# Nanobody variants against the conjugative transfer protein PilI

The target is the conjugative transfer protein PilI, from Enterobacteriaceae.

Target sequence: MPQQHPGRLQILVVDAHCKRRLFSTKTPTDPDELARRFCTPDNCLVVVLRDNRFLFRLERAPGSHCRWHKGSSSRHQHLQDWLS

Starting nanobody, numbered sequentially along the chain: EVQLVESGGGLVQPGGSLRLSCAASGFPSFRVIKIGWVRRAPGKGEELVARINPNDGSTSYADSVKGRFTISADISKNTAYLQMNSLRVEDTAVYYCYRRQDIPSDDLIFIIYWGQGTLVTVSS

Predicted structure:
Amino acid sequence: MPQQHPGRLQILVVDAHCKRRLFSTKTPTDPDELARRFCTPDNCLVVVLRDNRFLFRLERAPGSHCRWHKGSSSRHQHLQDWLS
Amino acid sequence: EVQLVESGGGLVQPGGSLRLSCAASGFPSFRVIKIGWVRRAPGKGEELVARINPNDGSTSYADSVKGRFTISADISKNTAYLQMNSLRVEDTAVYYCYRRQDIPSDDLIFIIYWGQGTLVTVSS
């Protein structure tokens, strides 16, 4: 069977010191489950994209160590919008 | 701890030169990497400036800097360099080193890291 390309996820993670890291995945995964792995006290923002297009973001709640808010809409629809 | 530390920024007159350095430390020893520079001018988005694959020496440059900027890498010092010649006022920006680290993993292809940035100001 021909190899299918179900779409590559990109995960932009911003830590509590404002350092960015961008991860790219090889295979389809549950985007929400994957993003939650980055919801740690060391991080403050997780942005999930598929094929360079915004899906959702997780933001740590103000004044919280562990609560995260999911946002599924954004003016920033492309990966480059989040890198600026 | 993984670190990218940029240096060499400063104030320079138009037509002048600067050499930026990006020292890397704490990275895992994966074989395929790419190192480069992006810049962010005041009020503008991020622009890819130059990149190099230090394993084969292949390079790529933004059209706006071709012929004026040269990227190089010294694998033994784990350091990349950006030689910037014939600087113009529009080259004024914070310059960030970045490193793409390919990951031998079932789930991940690569990780990109960025440094803290170094300011280059080109002004009379």
């Amino acid at each position: 069977m021909p190899q299918q390309h179900p779409g590559r996820l990109q995960i932009l993670v911003v830590d509590a010191h404002c350092k960015r890291r961008l991860f790219s995945t090889k295979t389809p995964t549950d985007p929400d489950e994957l993003a939650r792995r980055f919801c740690t006290p060391d991080n403050c923002l997780v942005v999930v994209l598929r094929d360079n297009r915004f899906l959702f973001r997780l933001e740590r709640a103000p004044g919280s160590h562990c609560r995260w808010h999911k946002g599924s809409s954004s003016r920033h629809q492309h990966l480059q919008d989040w890198l600026s | 701890e993984v670190q990218l530390v940029e240096s060499g920024g400063g104030l320079v007159q138009p037509g002048g030169s600067l050499r930026l350095s990006c020292a890397a430390s704490g990275f895992p020893s994966f074989r395929v990497i790419k190192i480069g520079w992006v810049r962010r001018a005041p009020g503008k988005g991020e622009e890819l400036v130059a990149r190099i694959n230090p394993n084969d020496g292949s390079t790529s440059y933004a059209d706006s800097v071709k012929g004026r900027f040269t990227i190089s890498a010294d694998i033994s010092k784990n350091t990349a360099y950006l030689q910037m010649n014939s600087l113009r006022v529009e080259d004024t920006a914070v310059y960030y080193c970045y490193r793409r680290q390919d990951i031998p993993s079932d789930d991940l292809i690569f990780i990109i890291y960025w440094g803290q940035g170094t300011l280059v100001t080109v002004s009379s």

All structures and changes in binding described here are computed predictions, not laboratory measurements.

## CDR3 along the target strand from Leu22 to Thr25

Step 1 changes the binder's leucine 108 to glutamine, and the modelled interaction gets weaker. Leu108, in the CDR3 loop, lies against target Phe23 and Thr25, where a polar amide is probably a poor substitute for hydrocarbon. The variant cannot be placed reliably, so its own contacts are unknown. The starting design remains the running best.

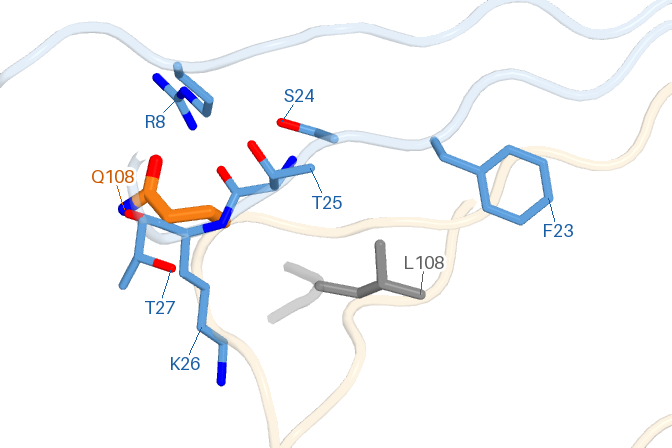
Leucine 108 (gray) to glutamine (orange), laid onto the earlier pose, with target Arg8 and Phe23 through Thr27 in blue. Only one of the repeated predictions is pictured each time, with dashes for its possible hydrogen bonds; a bond that most other predictions lack is treated as absent in the text.

Step 2 combines aspartate 106 to serine with isoleucine 112 to leucine, and the predicted effect is negative. In the running best, Asp106 only grazes target Lys26, while Ile112 both packs against target Leu22 and shares a backbone hydrogen bond with it. Ile112 has more to lose, but the variant's pose is uncertain and the two changes cannot be separated.

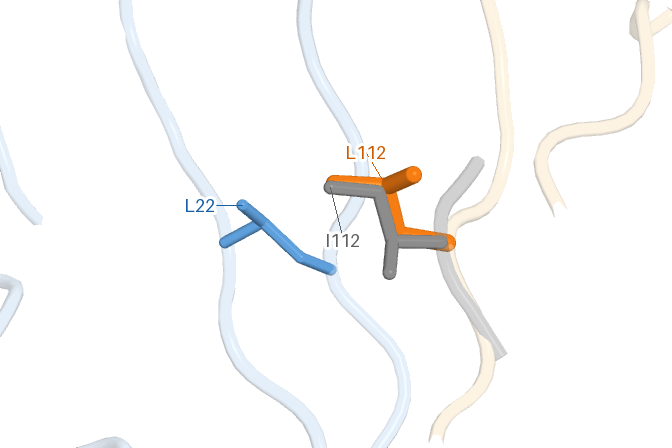
Isoleucine 112 to leucine, beside target Leu22.

Step 3, aspartate 106 to leucine, leaves the modelled interaction about the same and is not kept. Either residue just brushes target Lys26, which may be why trading a charge for hydrocarbon matters so little.

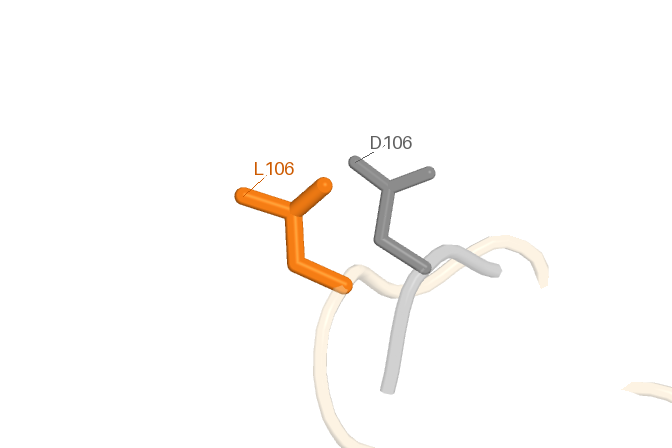
Aspartate 106 to leucine, with no target residue near enough to draw.

With isoleucine 112 to phenylalanine in step 4, the modelled interaction weakens. No dependable pose emerges, but a rigid ring may not fit where isoleucine meets target Leu22, since the paired backbones leave little freedom to adjust.

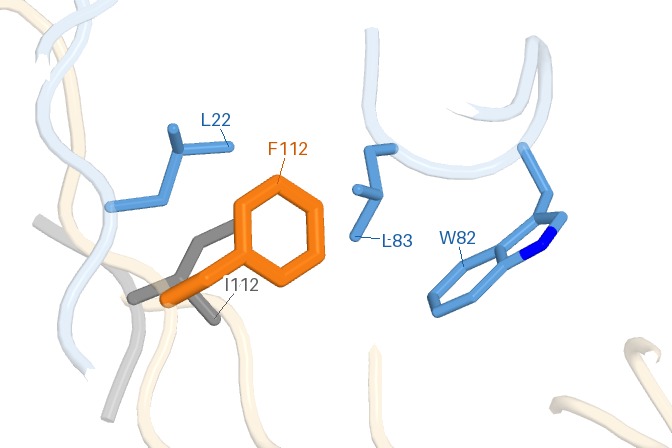
Isoleucine 112 to phenylalanine, with target Leu22, Trp82 and Leu83.

Step 5 changes leucine 108 to lysine and isoleucine 112 to valine, with a negative predicted effect. One puts a charge at the position facing target Phe23, and the other shortens the side chain against target Leu22. Either could be costly, and the new contacts are unresolved.

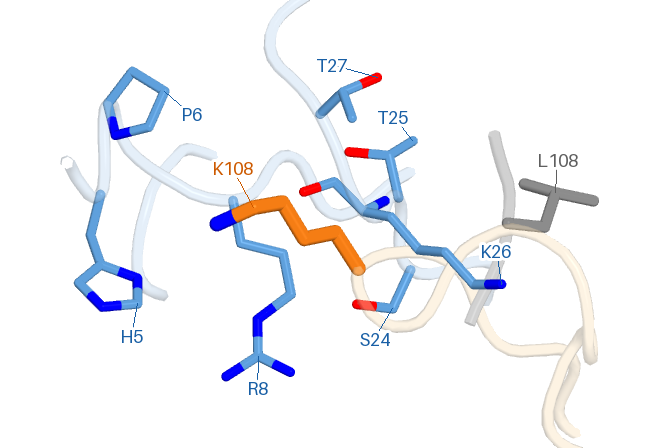
Leucine 108 to lysine, overlaid on the earlier pose, near target Arg8 and Ser24 through Thr27.

Step 6 takes isoleucine 111 to threonine, and the modelled interaction is weaker. Binder Ile111 rests on target Phe23. Threonine keeps the branched shape but brings a hydroxyl, which plausibly suits that aromatic surface less well, though there is no reliable pose to check.

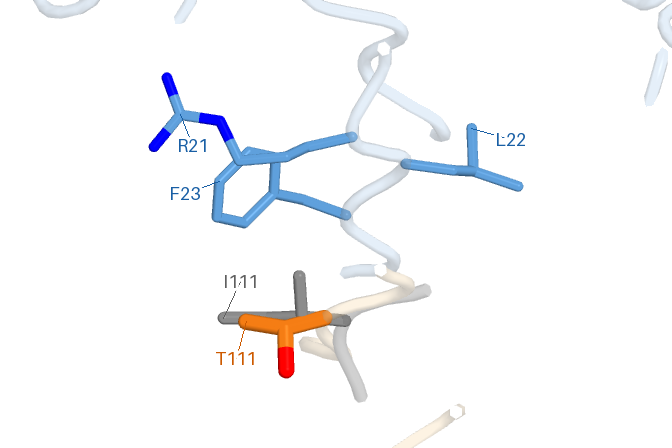
Isoleucine 111 to threonine, laid onto the earlier pose, with target Arg21, Leu22 and Phe23.

For step 7, isoleucine 112 to tryptophan, the predicted effect is negative. As with phenylalanine, the complex is poorly defined. Together the two variants suggest that the space beside target Leu22 does not welcome aromatic bulk.

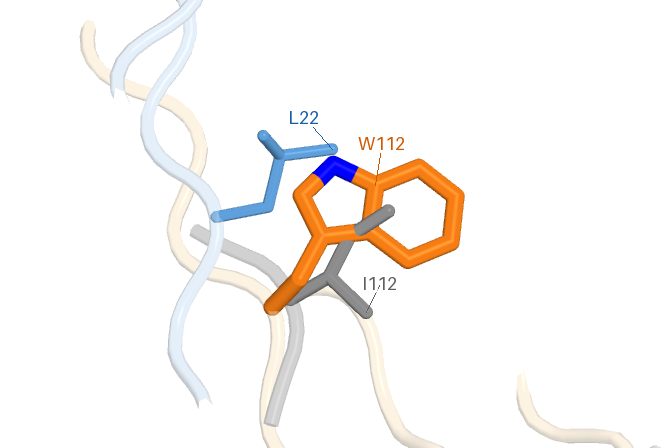
Isoleucine 112 to tryptophan, superposed on the earlier pose beside target Leu22.

Changing leucine 108 to glutamate in step 8 weakens the modelled interaction. The variant's placement is uncertain, but a carboxylate would presumably have to shed water to take leucine's place against target Phe23 and Thr25, with little in return.

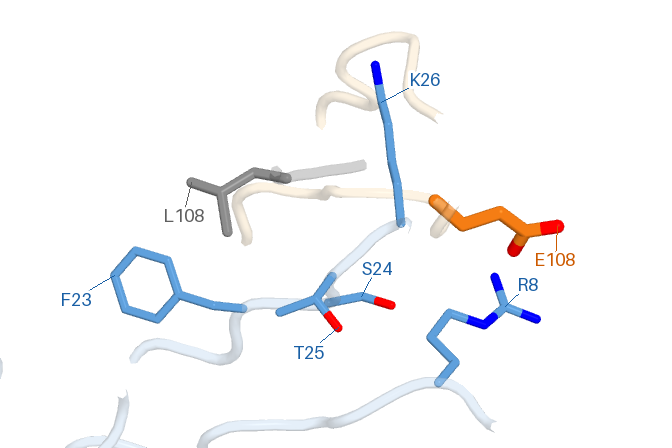
Leucine 108 to glutamate, overlaid on the earlier pose, with target Arg8 and Phe23 through Lys26.

## Around target Phe23

Step 9 pairs isoleucine 103 to threonine with isoleucine 111 to aspartate, and the predicted effect is negative. Binder Ile103, also in CDR3, has no consistent target contact, whereas Ile111 touches target Phe23. A charge against that ring looks unfavorable, but with two changes and no trustworthy pose, the cause stays open.

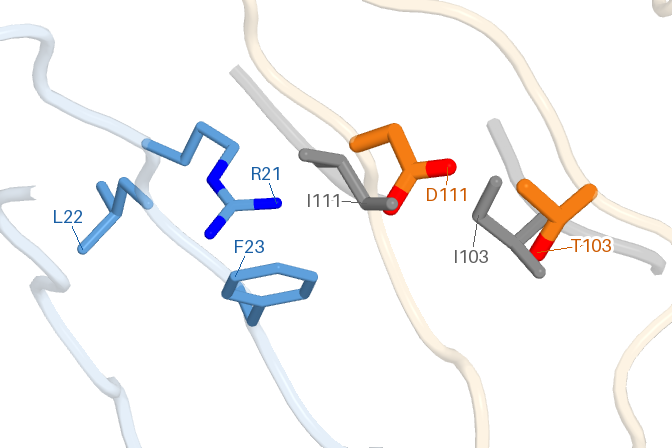
Isoleucine 111 to aspartate and isoleucine 103 to threonine, laid onto the earlier pose, with target Arg21 through Phe23.

In step 10, leucine 108 to tyrosine and isoleucine 112 to leucine give a weaker modelled interaction. Both reshape side chains that meet the target strand, at Phe23 and Thr25 for the first and Leu22 for the second. The new arrangement is uncertain, and neither change can be blamed alone.

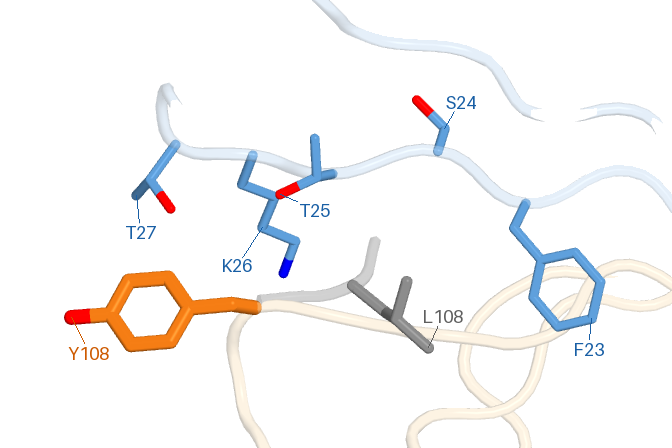
Leucine 108 to tyrosine, with target Phe23 through Thr27.

Step 11 makes the change of isoleucine 103 to threonine by itself, and the modelled interaction gets weaker. The contacts do not explain this, since Ile103 has no steady partner on the target and the variant has no settled pose. It does mean that step 9 cannot be pinned on binder Asp111.

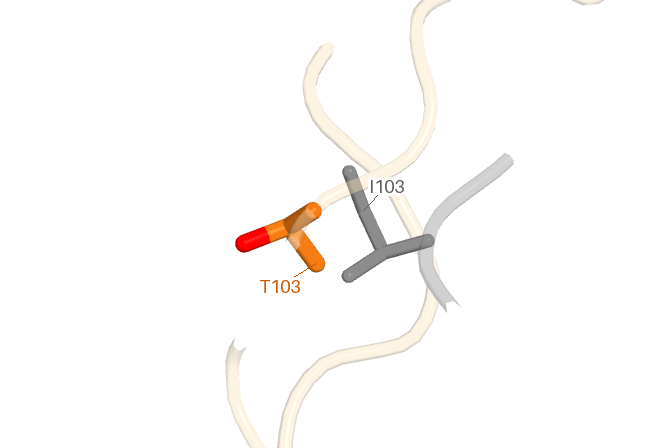
Isoleucine 103 to threonine, with no target residue close enough to show.

Step 12 changes isoleucine 111 to valine, and the modelled interaction gets much stronger. Valine still sits on target Phe23, and binder Ile103 now packs on that residue too. Removing one carbon may let the loop settle around the ring. Threonine is about valine's size and had the opposite effect, so staying nonpolar seems to matter as well. This variant becomes the running best.

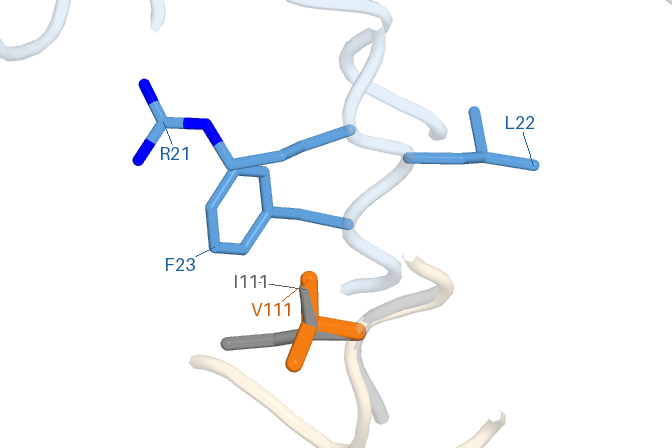
Isoleucine 111 to valine, with target Arg21, Leu22 and Phe23.

## The target helix bearing Leu34, Arg37 and Phe38

Step 13, serine 105 to aspartate, has a positive predicted effect. Binder Ser105 made a backbone hydrogen bond to target Lys26, while aspartate forms a salt bridge with target Arg37, a likely source of the gain. Binder Asp107 also comes against target Leu34, although Ile112 loses its packing on target Leu22. Asp105 is carried forward with Val111.

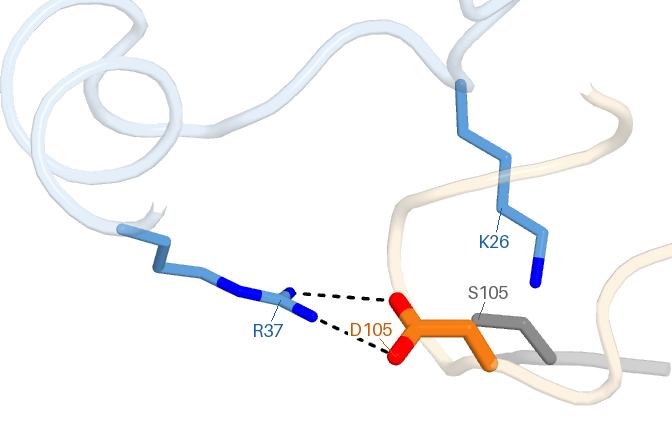
Serine 105 to aspartate, with target Lys26 and Arg37.

Step 14 changes leucine 108 to glutamate and phenylalanine 110 to tyrosine, and the modelled interaction weakens. In the running best, Leu108 spans the target's strand and helix, touching Phe23, Thr25, Leu34 and Phe38. Glutamate trades this for a salt bridge to target Arg37 and a backbone bond with Lys26. Binder Tyr110 keeps the backbone bond to target Ser24 but moves its packing from Ser24 to Lys26.

The pose shifts, and the binder's framework picks up contacts with target Leu79, Gln80 and Asp81. Meanwhile binder Asp105 loses its salt bridge, and Asp107 lets go of target Lys26 and Leu34. The new contacts apparently do not repay those lost, though neither change is isolated here.

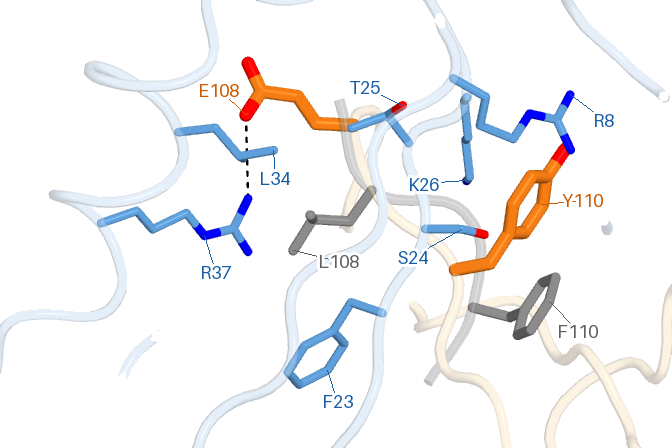
Leucine 108 to glutamate and phenylalanine 110 to tyrosine, with target Arg8, Phe23 through Lys26, Leu34 and Arg37.

Leucine 108 to tryptophan, in step 15, makes the modelled interaction much weaker. Tryptophan keeps leucine's partners and also reaches target Ile11, and some contacts appear elsewhere, including a salt bridge from binder Glu46 to target Arg20. However, binder Asp105, Asp107 and Ile109 lose their bridge or packing with target Arg37, Leu34 and Ser24, respectively. The large ring may gain its own contacts by displacing its neighbors.

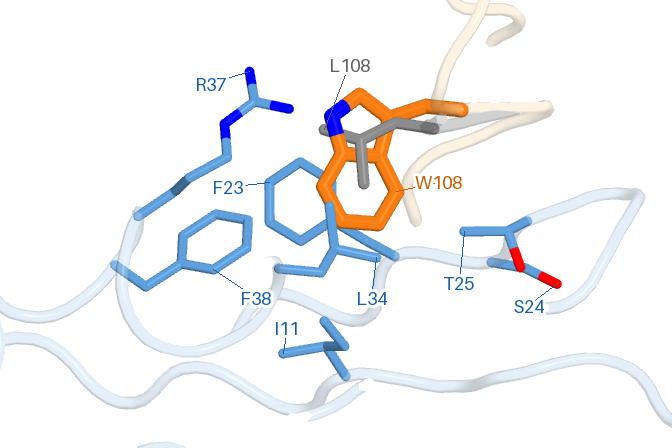
Leucine 108 to tryptophan, among target Ile11, Phe23 through Thr25, Leu34, Arg37 and Phe38.

## Beside target Ser24 and Lys26

Step 16 brings isoleucine 109 to arginine together with phenylalanine 110 to tryptophan, and the modelled interaction gets stronger. Both positions keep their backbone bonds to target Ser24, and tryptophan packs on that serine as phenylalanine did. Arginine retains only the Lys26 part of isoleucine's packing along target Ser24 to Lys26, and sits near the like charge of target Arg8. Binder Ile112 regains its packing on target Leu22, while Leu108 leaves target Thr25. These contacts offer no clear explanation, and both changes enter the running best.

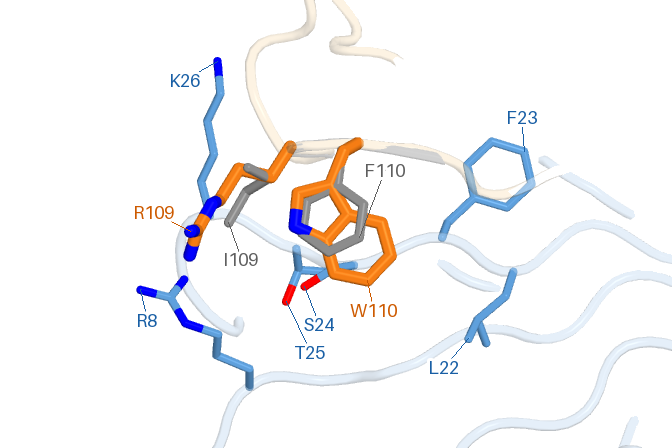
Isoleucine 109 to arginine and phenylalanine 110 to tryptophan, with target Arg8 and Leu22 through Lys26.

In step 17, arginine 109 to glycine, the predicted effect is roughly neutral. The backbone bond to target Ser24 survives, while the packing on target Lys26 and the charge near Arg8 both go, perhaps offsetting each other. Binder Asp107 moves from target Leu34 to Thr29, and Leu108 loses target Phe38. The running best keeps arginine.

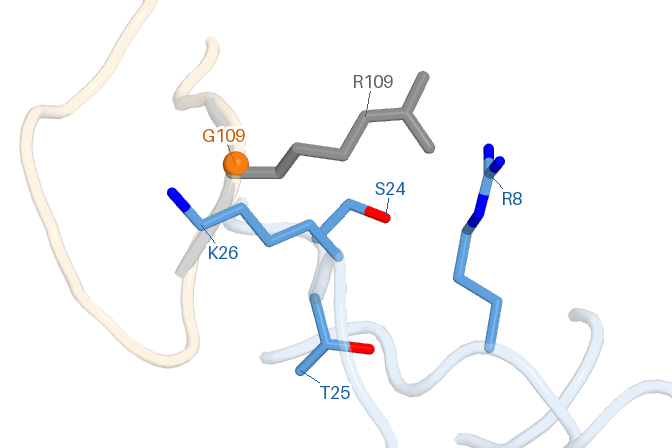
Arginine 109 to glycine, with target Arg8, Ser24, Thr25 and Lys26.

Step 18 lengthens aspartate 105 to glutamate, with a negative predicted effect. In this background both acids bridge to target Arg37 and make a backbone hydrogen bond to Lys26. With glutamate, though, binder Asp107 loses target Leu34 and Leu108 loses target Phe38. The extra methylene may hold the loop farther from the helix.

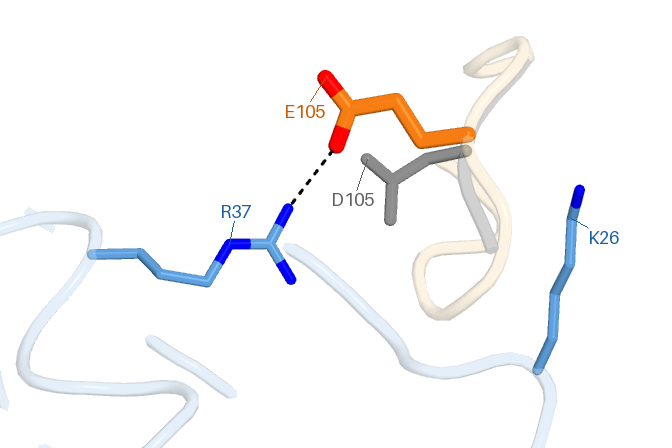
Aspartate 105 to glutamate, with target Lys26 and Arg37.

Step 19 changes arginine 109 to asparagine, and the modelled interaction is essentially unchanged. Asparagine keeps the backbone bond, packs along target Ser24, Thr25 and Lys26, and removes the like charge beside target Arg8. As with glycine, this suggests that the position works mainly through its backbone. The change is not carried forward.

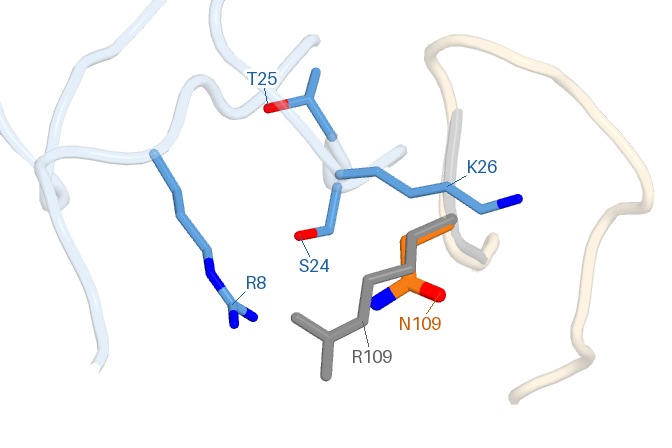
Arginine 109 to asparagine, with target Arg8 and Ser24 through Lys26.

## The whole interface

The best design overall carries serine 105 to aspartate, isoleucine 109 to arginine, phenylalanine 110 to tryptophan and isoleucine 111 to valine. Its modelled interaction is much stronger than the starting design's, and its interface is predicted with confidence.

Its sequence: EVQLVESGGGLVQPGGSLRLSCAASGFPSFRVIKIGWVRRAPGKGEELVARINPNDGSTSYADSVKGRFTISADISKNTAYLQMNSLRVEDTAVYYCYRRQDIPDDDLRWVIYWGQGTLVTVSS

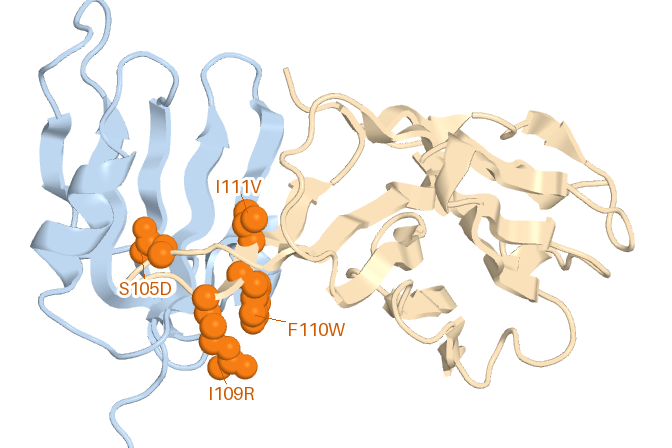
The whole final complex, with the target pale blue, the binder pale orange and side chains that differ from the start as orange spheres.

The predictions favor a CDR3 that pairs its backbone with the target's: binder 112 with target Leu22, binder 109 and 110 with Ser24, and binder 107 with Lys26. Binder Tyr113 and framework Trp114, neither of them varied, extend the packing around target Arg21.

Around target Phe23 they favor modest aliphatic side chains on the binder: valine at 111, isoleucine at 103, and leucine at 108, which also reaches target Leu34 and Phe38. Isoleucine suits binder 112, beside target Leu22. Toward target Arg37, aspartate at 105 is preferred to serine or glutamate, and binder Asp107 joins it in bridging to that arginine. Binder 109 tolerates quite different side chains, and 106 accepts leucine. Tryptophan at 110 belongs to a favorable pair of changes but was never tried alone.

What the predictions disfavor is polarity at binder 103, 108 or 111, and aromatic bulk at 108 or 112. Extra contacts from one side chain appear to be a poor bargain when the rest of the loop loses its fit against the target helix.